A nanobody against a MarR family regulator, swap by swap

The starting design was a 115-residue nanobody that sat with its CDR1 and CDR2 against a helix of the target, a MarR family transcriptional regulator from Nocardiaceae. All the structures here were predicted, and every verdict on binding was computed from their interfaces rather than measured.

Target sequence: MRVTLQSTGDAPAPEVWERYMDPTVWKTWAPQIMGVEYRGERLDSDTSGRVLGPFGVPIDFEVHSVDEHSWTWAWSAWFQNRAIGVDLTHGVVSRPSGTRAWITIDGPLPLVLPYLPIAKFALGRLCAQ

Starting nanobody: QVQLQESGGGLVQAGGSLRLSCAVSGILSSFKYFYWYRQAPGKQRELVAIITKYGTIDYADSAKGRFTISRDNTKNTVYLQMDNLKPEDTAVYYCNAQRGKANYWGQGTQVTVSS

This is the structural model for those sequences.
């Protein structure tokens, strides 16, 4: 199942991009994230880490690409086994008065479908002032 | 305590140029975001340009192609180069810097563009 979501908000695009690039602030806009374990100050290609989900459930991840010119990045996240996981791509687009952000989620239907409302809500918070 | 001091404003003819400076007390790299805003009389304050500590830049549509934001970490200063100025650019220009959750504002510098 492959779904693309988007949201708009008043935050300037460079701020939105930096909110993606700094895992220490993911919990401030993504309500499903309780914490992040990542070695680095800024997301970079071919790195890995762990998101702590609700109740501390560990979700491992691998960053595949970060493109500072197009403001796009791609990663995979999974619980225990990569088969229990999704592939994600994100982008940020500047607008005259704020930002549009998008996410493409690709994975098994039982994992993607329930996540869509959470992802949409988080995307809206990402773009807000 | 952080202080921001704008300079470089003034009166200029349309088509002219000005360079605004924002001197920041403290280490520039400790601030995540730097902004230039402007406010014309009777209008809301509007974002003109943003630069991040990593060099990511964006501009308001009204500034694109005419204005350039830059930073010099050795001088702890952020700049706004304004070229091909128009009467509608007349405003008080403010620099703003963010560190953590705190935002710091300068006092503003007046730019007046005559026709």
């Amino acid at each position: 199942m492959r779904v693309t979501l988007q949201s708009t908000g008043d935050a300037p695009a460079p701020e939105v991009w930096e909110r993606y690039m700094d895992p220490t602030v993911w919990k401030t806009w993504a309500p499903q994230i309780m914490g992040v374990e990542y070695r680095g100050e800024r997301l970079d290609s071919d790195t890995s880490g762990r998101v702590l989900g609700p109740f501390g459930v560990p979700i491992d991840f691998e960053v595949h690409s970060v493109d500072e010119h197009s403001w796009t990045w791609a990663w995979s996240a999974w619980f225990q086994n990569r088969a229990i996981g999704v592939d994600l791509t994100h982008g940020v687009v500047s607008r005259p008065s704020g930002t549009r952000a998008w996410i493409t989620i690709d994975g098994p239907l039982p994992l993607v479908l329930p996540y869509l409302p959470i992802a949409k809500f988080a995307l809206g918070r990402l773009c807000a002032q | 305590q952080v202080q921001l001091q704008e300079s470089g404003g003034g009166l200029v003819q349309a088509g002219g140029s000005l360079r605004l400076s924002c001197a920041v007390s403290g280490i520039l790299s400790s601030f995540k975001y730097f902004y230039w805003y402007r406010q014309a009389p009777g209008k809301q304050r509007e974002l003109v340009a943003i630069i991040t500590k990593y060099g990511t830049i964006d501009y308001a549509d009204s500034a694109k192609g005419r204005f350039t934001i830059s930073r010099d970490n050795t001088k702890n200063t952020v700049y706004l180069q304004m070229d091909n100025l128009k009467p509608e650019d007349t405003a008080v220009y403010y620099c703003n810097a963010q560190r953590g959750k705190a935002n710091y504002w300068g006092q503003g510098t007046q730019v007046t563009v005559s026709s």

Numbering runs sequentially along each chain, not by an antibody scheme. In CDR1, K32 formed a salt bridge with target D22, Y33 lay against target E15 and E18, and Y35 hydrogen-bonded to E15. In CDR2, I50, T52, T56 and D58 surrounded target P14, while Y54 rested on target E18 and R42. Framework residues L47 and D61 met target P12 and P96, respectively. Each mutant was built on, and compared with, the best design so far, the incumbent.

For Y33->F, the model expected binding to hold. The ring lay against target E15 and E18 with or without its hydroxyl, suggesting that this group added little. Binder T52 lost its contact with target P14, and the starting design remained the incumbent.

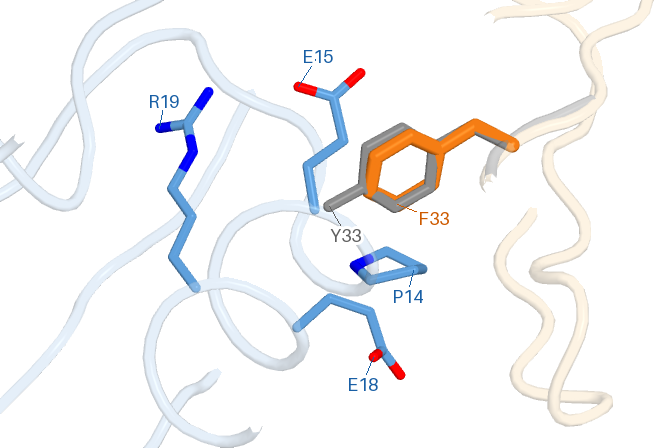
Y33->F near target P14, E15, E18 and R19, with the old side chain gray, the new one orange and target residues blue. Here and below, any dashes link polar atoms that lie close in one sampled model; the text counts only contacts that most of the models share.

With Y35->S + I50->L, the predicted interaction was badly undermined. Y35 had bonded to target E15 and I50 had covered target P12 and P14, but the mutant could not be placed reliably. Serine was probably too short to reach the glutamate, though the reshaped side chain at 50 may also have mattered.

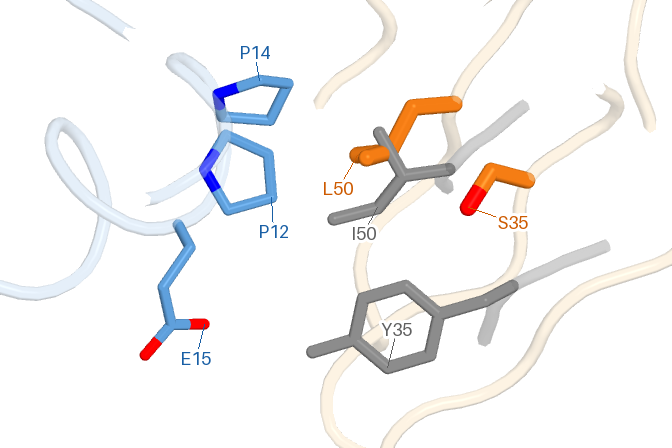
Y35->S + I50->L beside target P12, P14 and E15.

When Y35->F was made, the nanobody was predicted to bind far worse. Phenylalanine kept the ring that had leaned on target E15 and removed only the hydroxyl, yet no dependable binding position emerged. That pointed to the hydrogen bond with the glutamate as an anchor of the interface.

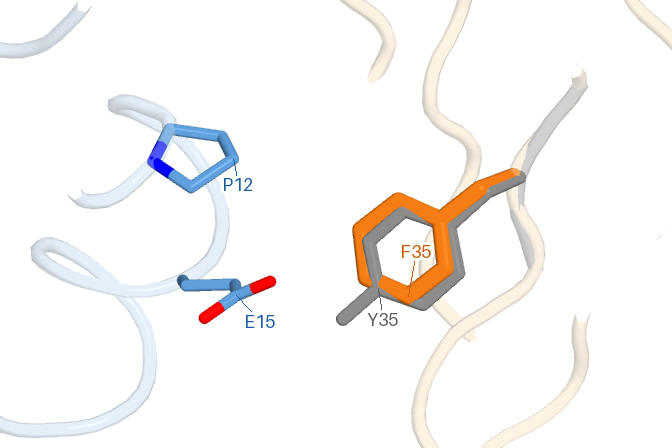
Y35->F, overlaid on the incumbent's pose, with target P12 and E15.

After F31->Y + Q98->E + K101->S, the computed affinity was much lower. None of the three original residues had touched the target consistently, and the mutant's placement was uncertain, so contacts did not explain the drop. One possibility was charge: adding an acid and removing a lysine made the binder more negative opposite an acidic helix.

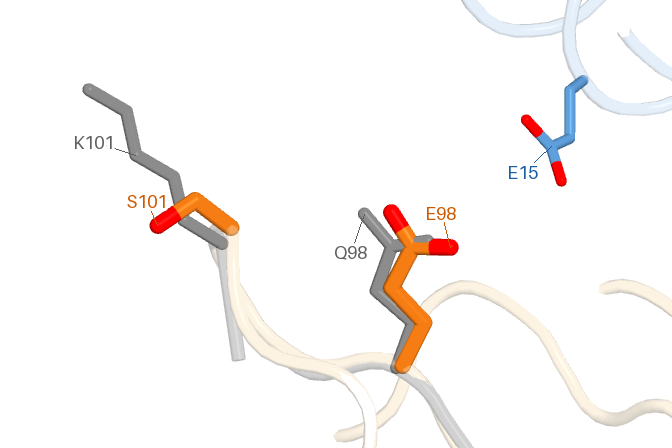
Q98->E + K101->S, overlaid on the incumbent's pose, with target E15.

The Y54->R mutant was expected to bind much more weakly than the incumbent. Tyrosine had rested on target E18 and R42, whereas arginine yielded no convincing complex. A positive charge might have suited the glutamate, but it may also have been repelled by target R42, and the aromatic ring was gone.

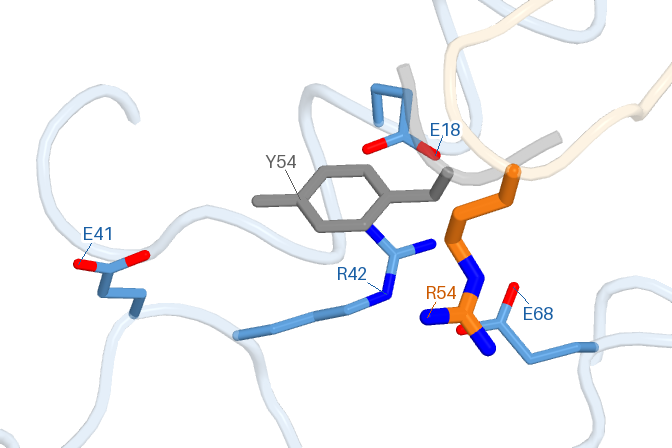
Y54->R among target E18, E41, R42 and E68.

For Y54->F, the model expected binding to rise sharply. The ring stayed on target R42, although its contact with target E18 dropped out of this structure. Perhaps the hydroxyl had been awkward to accommodate in this setting, but the contacts alone did not account for so large a gain. This mutant became the incumbent.

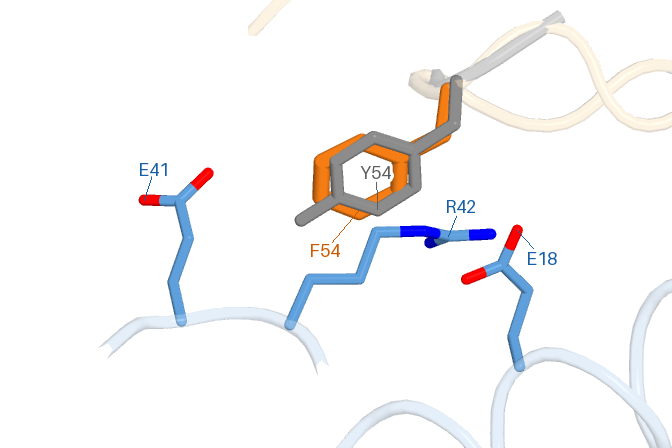
Y54->F beside target E18, E41 and R42.

With Y33->F + T56->N, the modelled interaction was reinforced. F33 kept the contacts with target E15 and E18. In the incumbent, T56 had touched target P14 and W71 and hydrogen-bonded to target E18. Asparagine, whose amide can both donate and accept hydrogen bonds, instead bonded to target E68 and W71 while staying against the tryptophan.

Binder T52 let go of target E18, and binder D58 of target W71. Since Y33->F alone had been neutral earlier, the new bonds at 56 were the likelier source of the gain. Both swaps were carried forward.

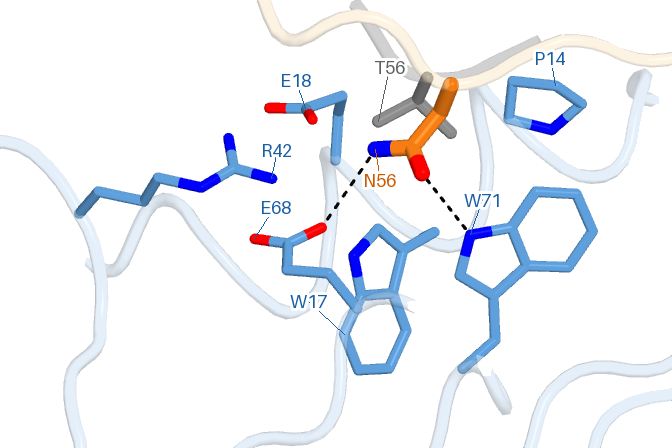
T56->N among target P14, W17, E18, R42, E68 and W71.

When Y35->N + N56->I + D58->V were made, the nanobody was predicted to bind far worse. The original side chains had supplied hydrogen bonds to target E15, E68, W71 and S94, and the mutant found no settled position. Isoleucine and valine side chains cannot make such bonds, and asparagine lacks tyrosine's reach, so any of the three could have contributed.

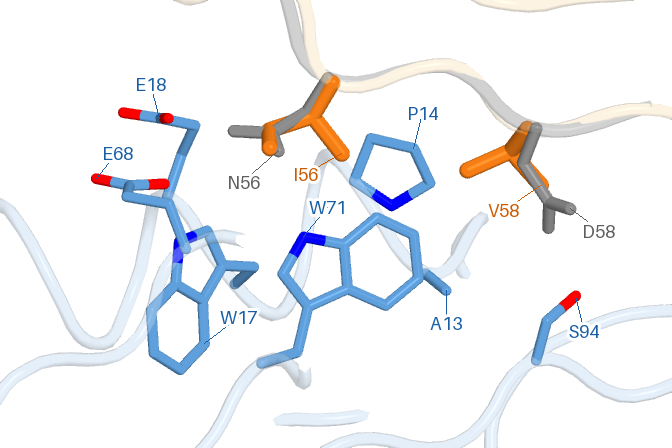
N56->I + D58->V, overlaid on the incumbent's pose, with target A13, P14, W17, E18, E68, W71 and S94.

After F54->Y + N56->R, the predicted affinity was much lower. In the incumbent, F54 touched both target E18 and R42, and N56 bonded to target E68 and W71. The mutant's structure was too uncertain to read. Arginine may have been too long for the space asparagine occupied, but its effect could not be separated from the returning hydroxyl at 54.

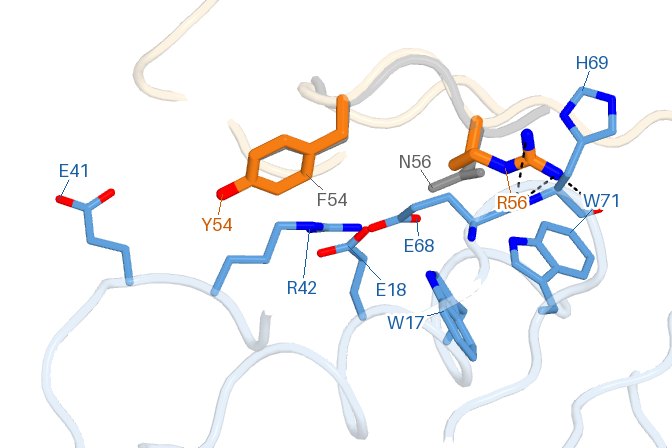
F54->Y + N56->R near target W17, E18, E41, R42, E68, H69 and W71.

The F54->E + N56->H + D58->Y mutant was expected to bind far more weakly than the incumbent. E54 still touched target R42 but no longer E18, plausibly because like charges repel. H56 kept the hydrogen bond to target W71 but merely rested against target E68. Y58 lay on target P12 and P14 without the bond to target S94, and binder I50 came off P14. The added aromatic bulk apparently did not make up for the lost contacts.

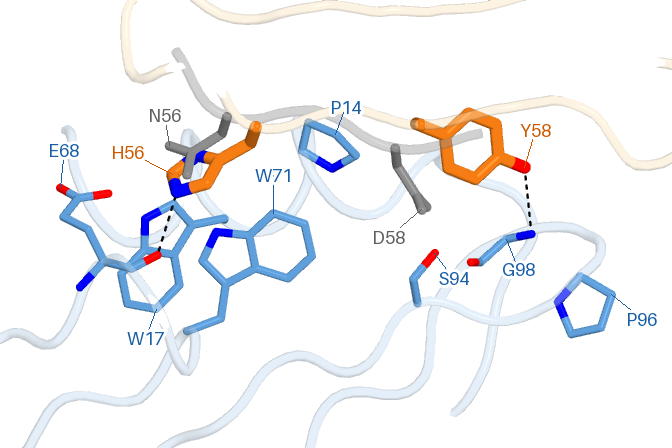
N56->H + D58->Y with target P14, W17, E68, W71, S94, P96 and G98.

For T52->E + F54->Y, the model expected binding to fall steeply. T52 had sat against target P14, and F54 against target E18 and R42, but the mutant gave no trustworthy arrangement. A longer, negative side chain at 52 may have crowded the proline or repelled E18, though that swap was not tested alone.

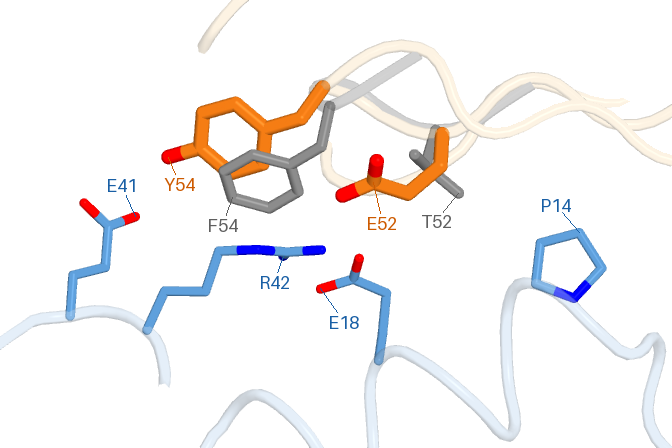
T52->E + F54->Y, overlaid on the incumbent's pose, with target P14, E18, E41 and R42.

With Y35->N + F54->Y, the computed interaction was severely weakened. The model could not settle on how this mutant bound. The contribution of position 54 was unclear, but the result fit the pattern at 35, where every replacement had removed the long-reaching hydroxyl that bonded to target E15.

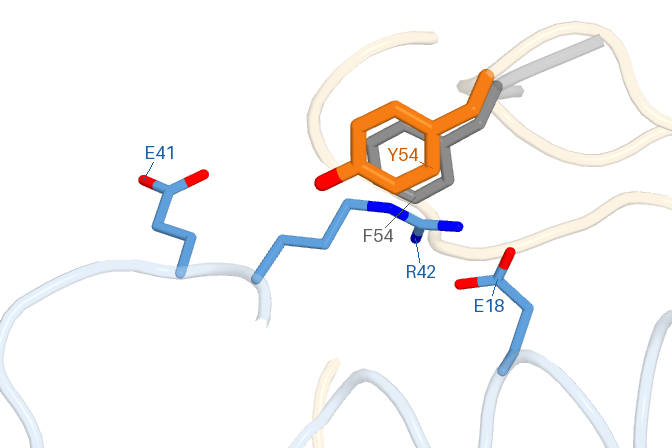
F54->Y next to target E18, E41 and R42.

When T52->S + F54->Y + Q98->K were made, the nanobody was predicted to bind better. In CDR3, Q98 had only grazed target E15, whereas K98 formed a salt bridge with it. The smaller S52 gave up threonine's contact with target P14, which binder F33 now reached, and Y54 lay on target E18 and R42 as phenylalanine had.

The new charge pair was an appealing explanation, though no mutant isolated it. The result also showed that tyrosine at 54 was acceptable in the right company. All three swaps passed into the incumbent.

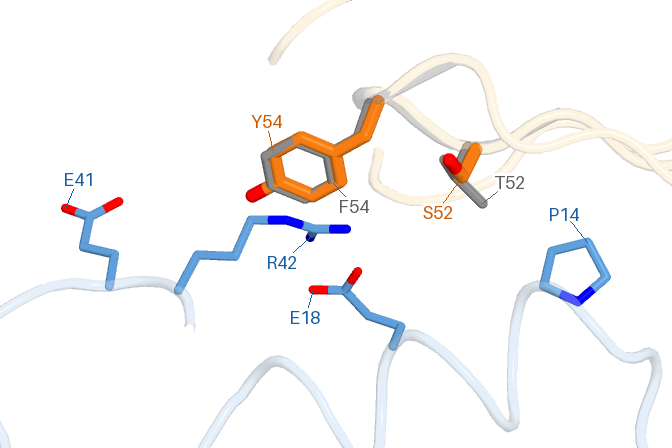
T52->S + F54->Y with target P14, E18, E41 and R42.

After N56->W + D58->I, the modelled affinity was much lower. Two small polar residues, bonded between them to target E68, W71 and S94, gave way to hydrophobic ones, and no reliable complex emerged. Lost hydrogen bonds and crowding by the new tryptophan were both plausible causes.

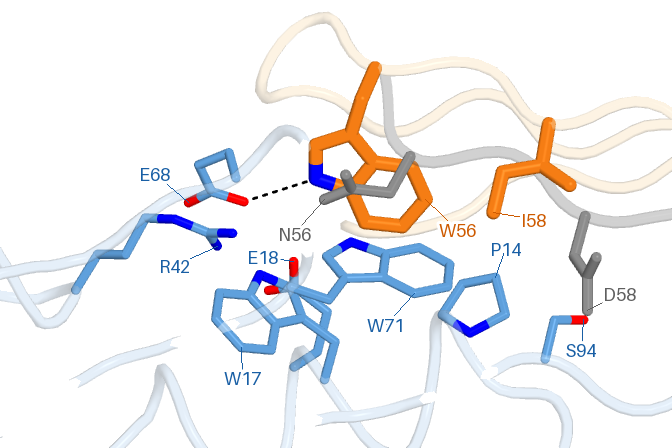
N56->W + D58->I among target P14, W17, E18, R42, E68, W71 and S94.

The F33->N mutant was expected to bind much more weakly than the incumbent. Phenylalanine had spread across target P14, E15 and E18, which asparagine only brushed. Binder S52 picked up a contact with E18, but binder Y35 no longer pressed against E15. Position 33 seemed to need a broad ring, which either tyrosine or phenylalanine could supply.

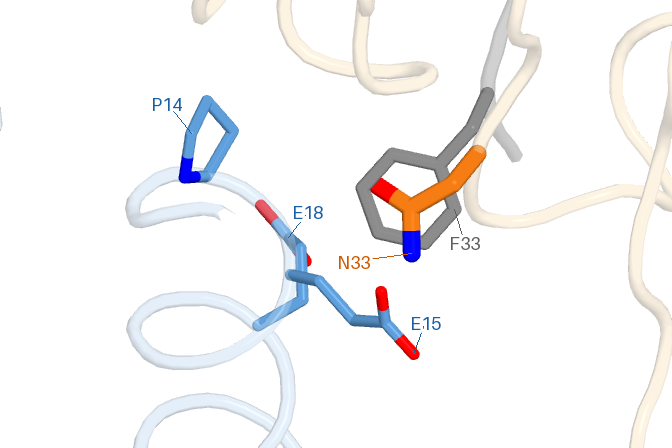
F33->N beside target P14, E15 and E18.

The best design overall was the incumbent produced by T52->S + F54->Y + Q98->K. With position 54 back at tyrosine, it differed from the start by Y33->F + T52->S + T56->N + Q98->K. It was predicted to bind far better than the starting nanobody, through a confidently modelled interface.

Final nanobody: QVQLQESGGGLVQAGGSLRLSCAVSGILSSFKFFYWYRQAPGKQRELVAIISKYGNIDYADSAKGRFTISRDNTKNTVYLQMDNLKPEDTAVYYCNAKRGKANYWGQGTQVTVSS

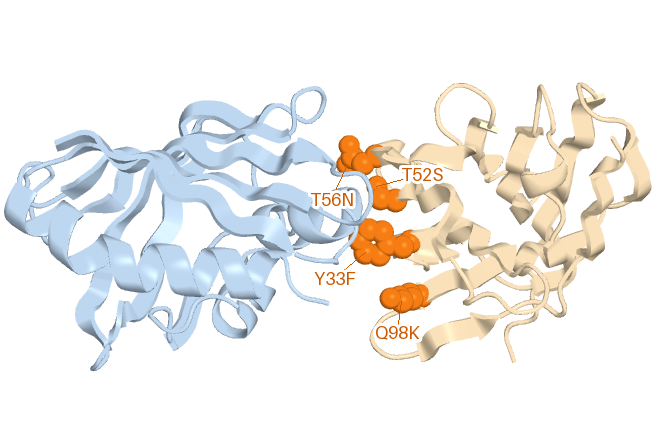
The whole final complex, with the target pale blue, the binder pale orange and the side chains that differ from the start as orange spheres.

Against this target, the predictions favored a binder that covered the helix bearing P14, E15 and E18 with rings and gave nearby acids well-placed partners. On the binder, that meant an aromatic residue at 33, tyrosine at 35 to hydrogen-bond to target E15, and lysines at 32 and 98 to pair with target D22 and E15. Position 54 did best with a ring against target R42, with the merits of phenylalanine and tyrosine apparently depending on the other swaps. Compact polar residues suited the rest of that loop, N56 for target E68 and W71 and D58 for target S94, while binder L47 and I50 offered hydrophobic cover around target P12.

The predictions argued against removing the hydroxyl at 35, shrinking the ring at 33 or putting a charge at 54. With less certainty, because those swaps came in groups, they also disfavored acids at 52 or 98 and bulky or hydrophobic side chains at 56 and 58.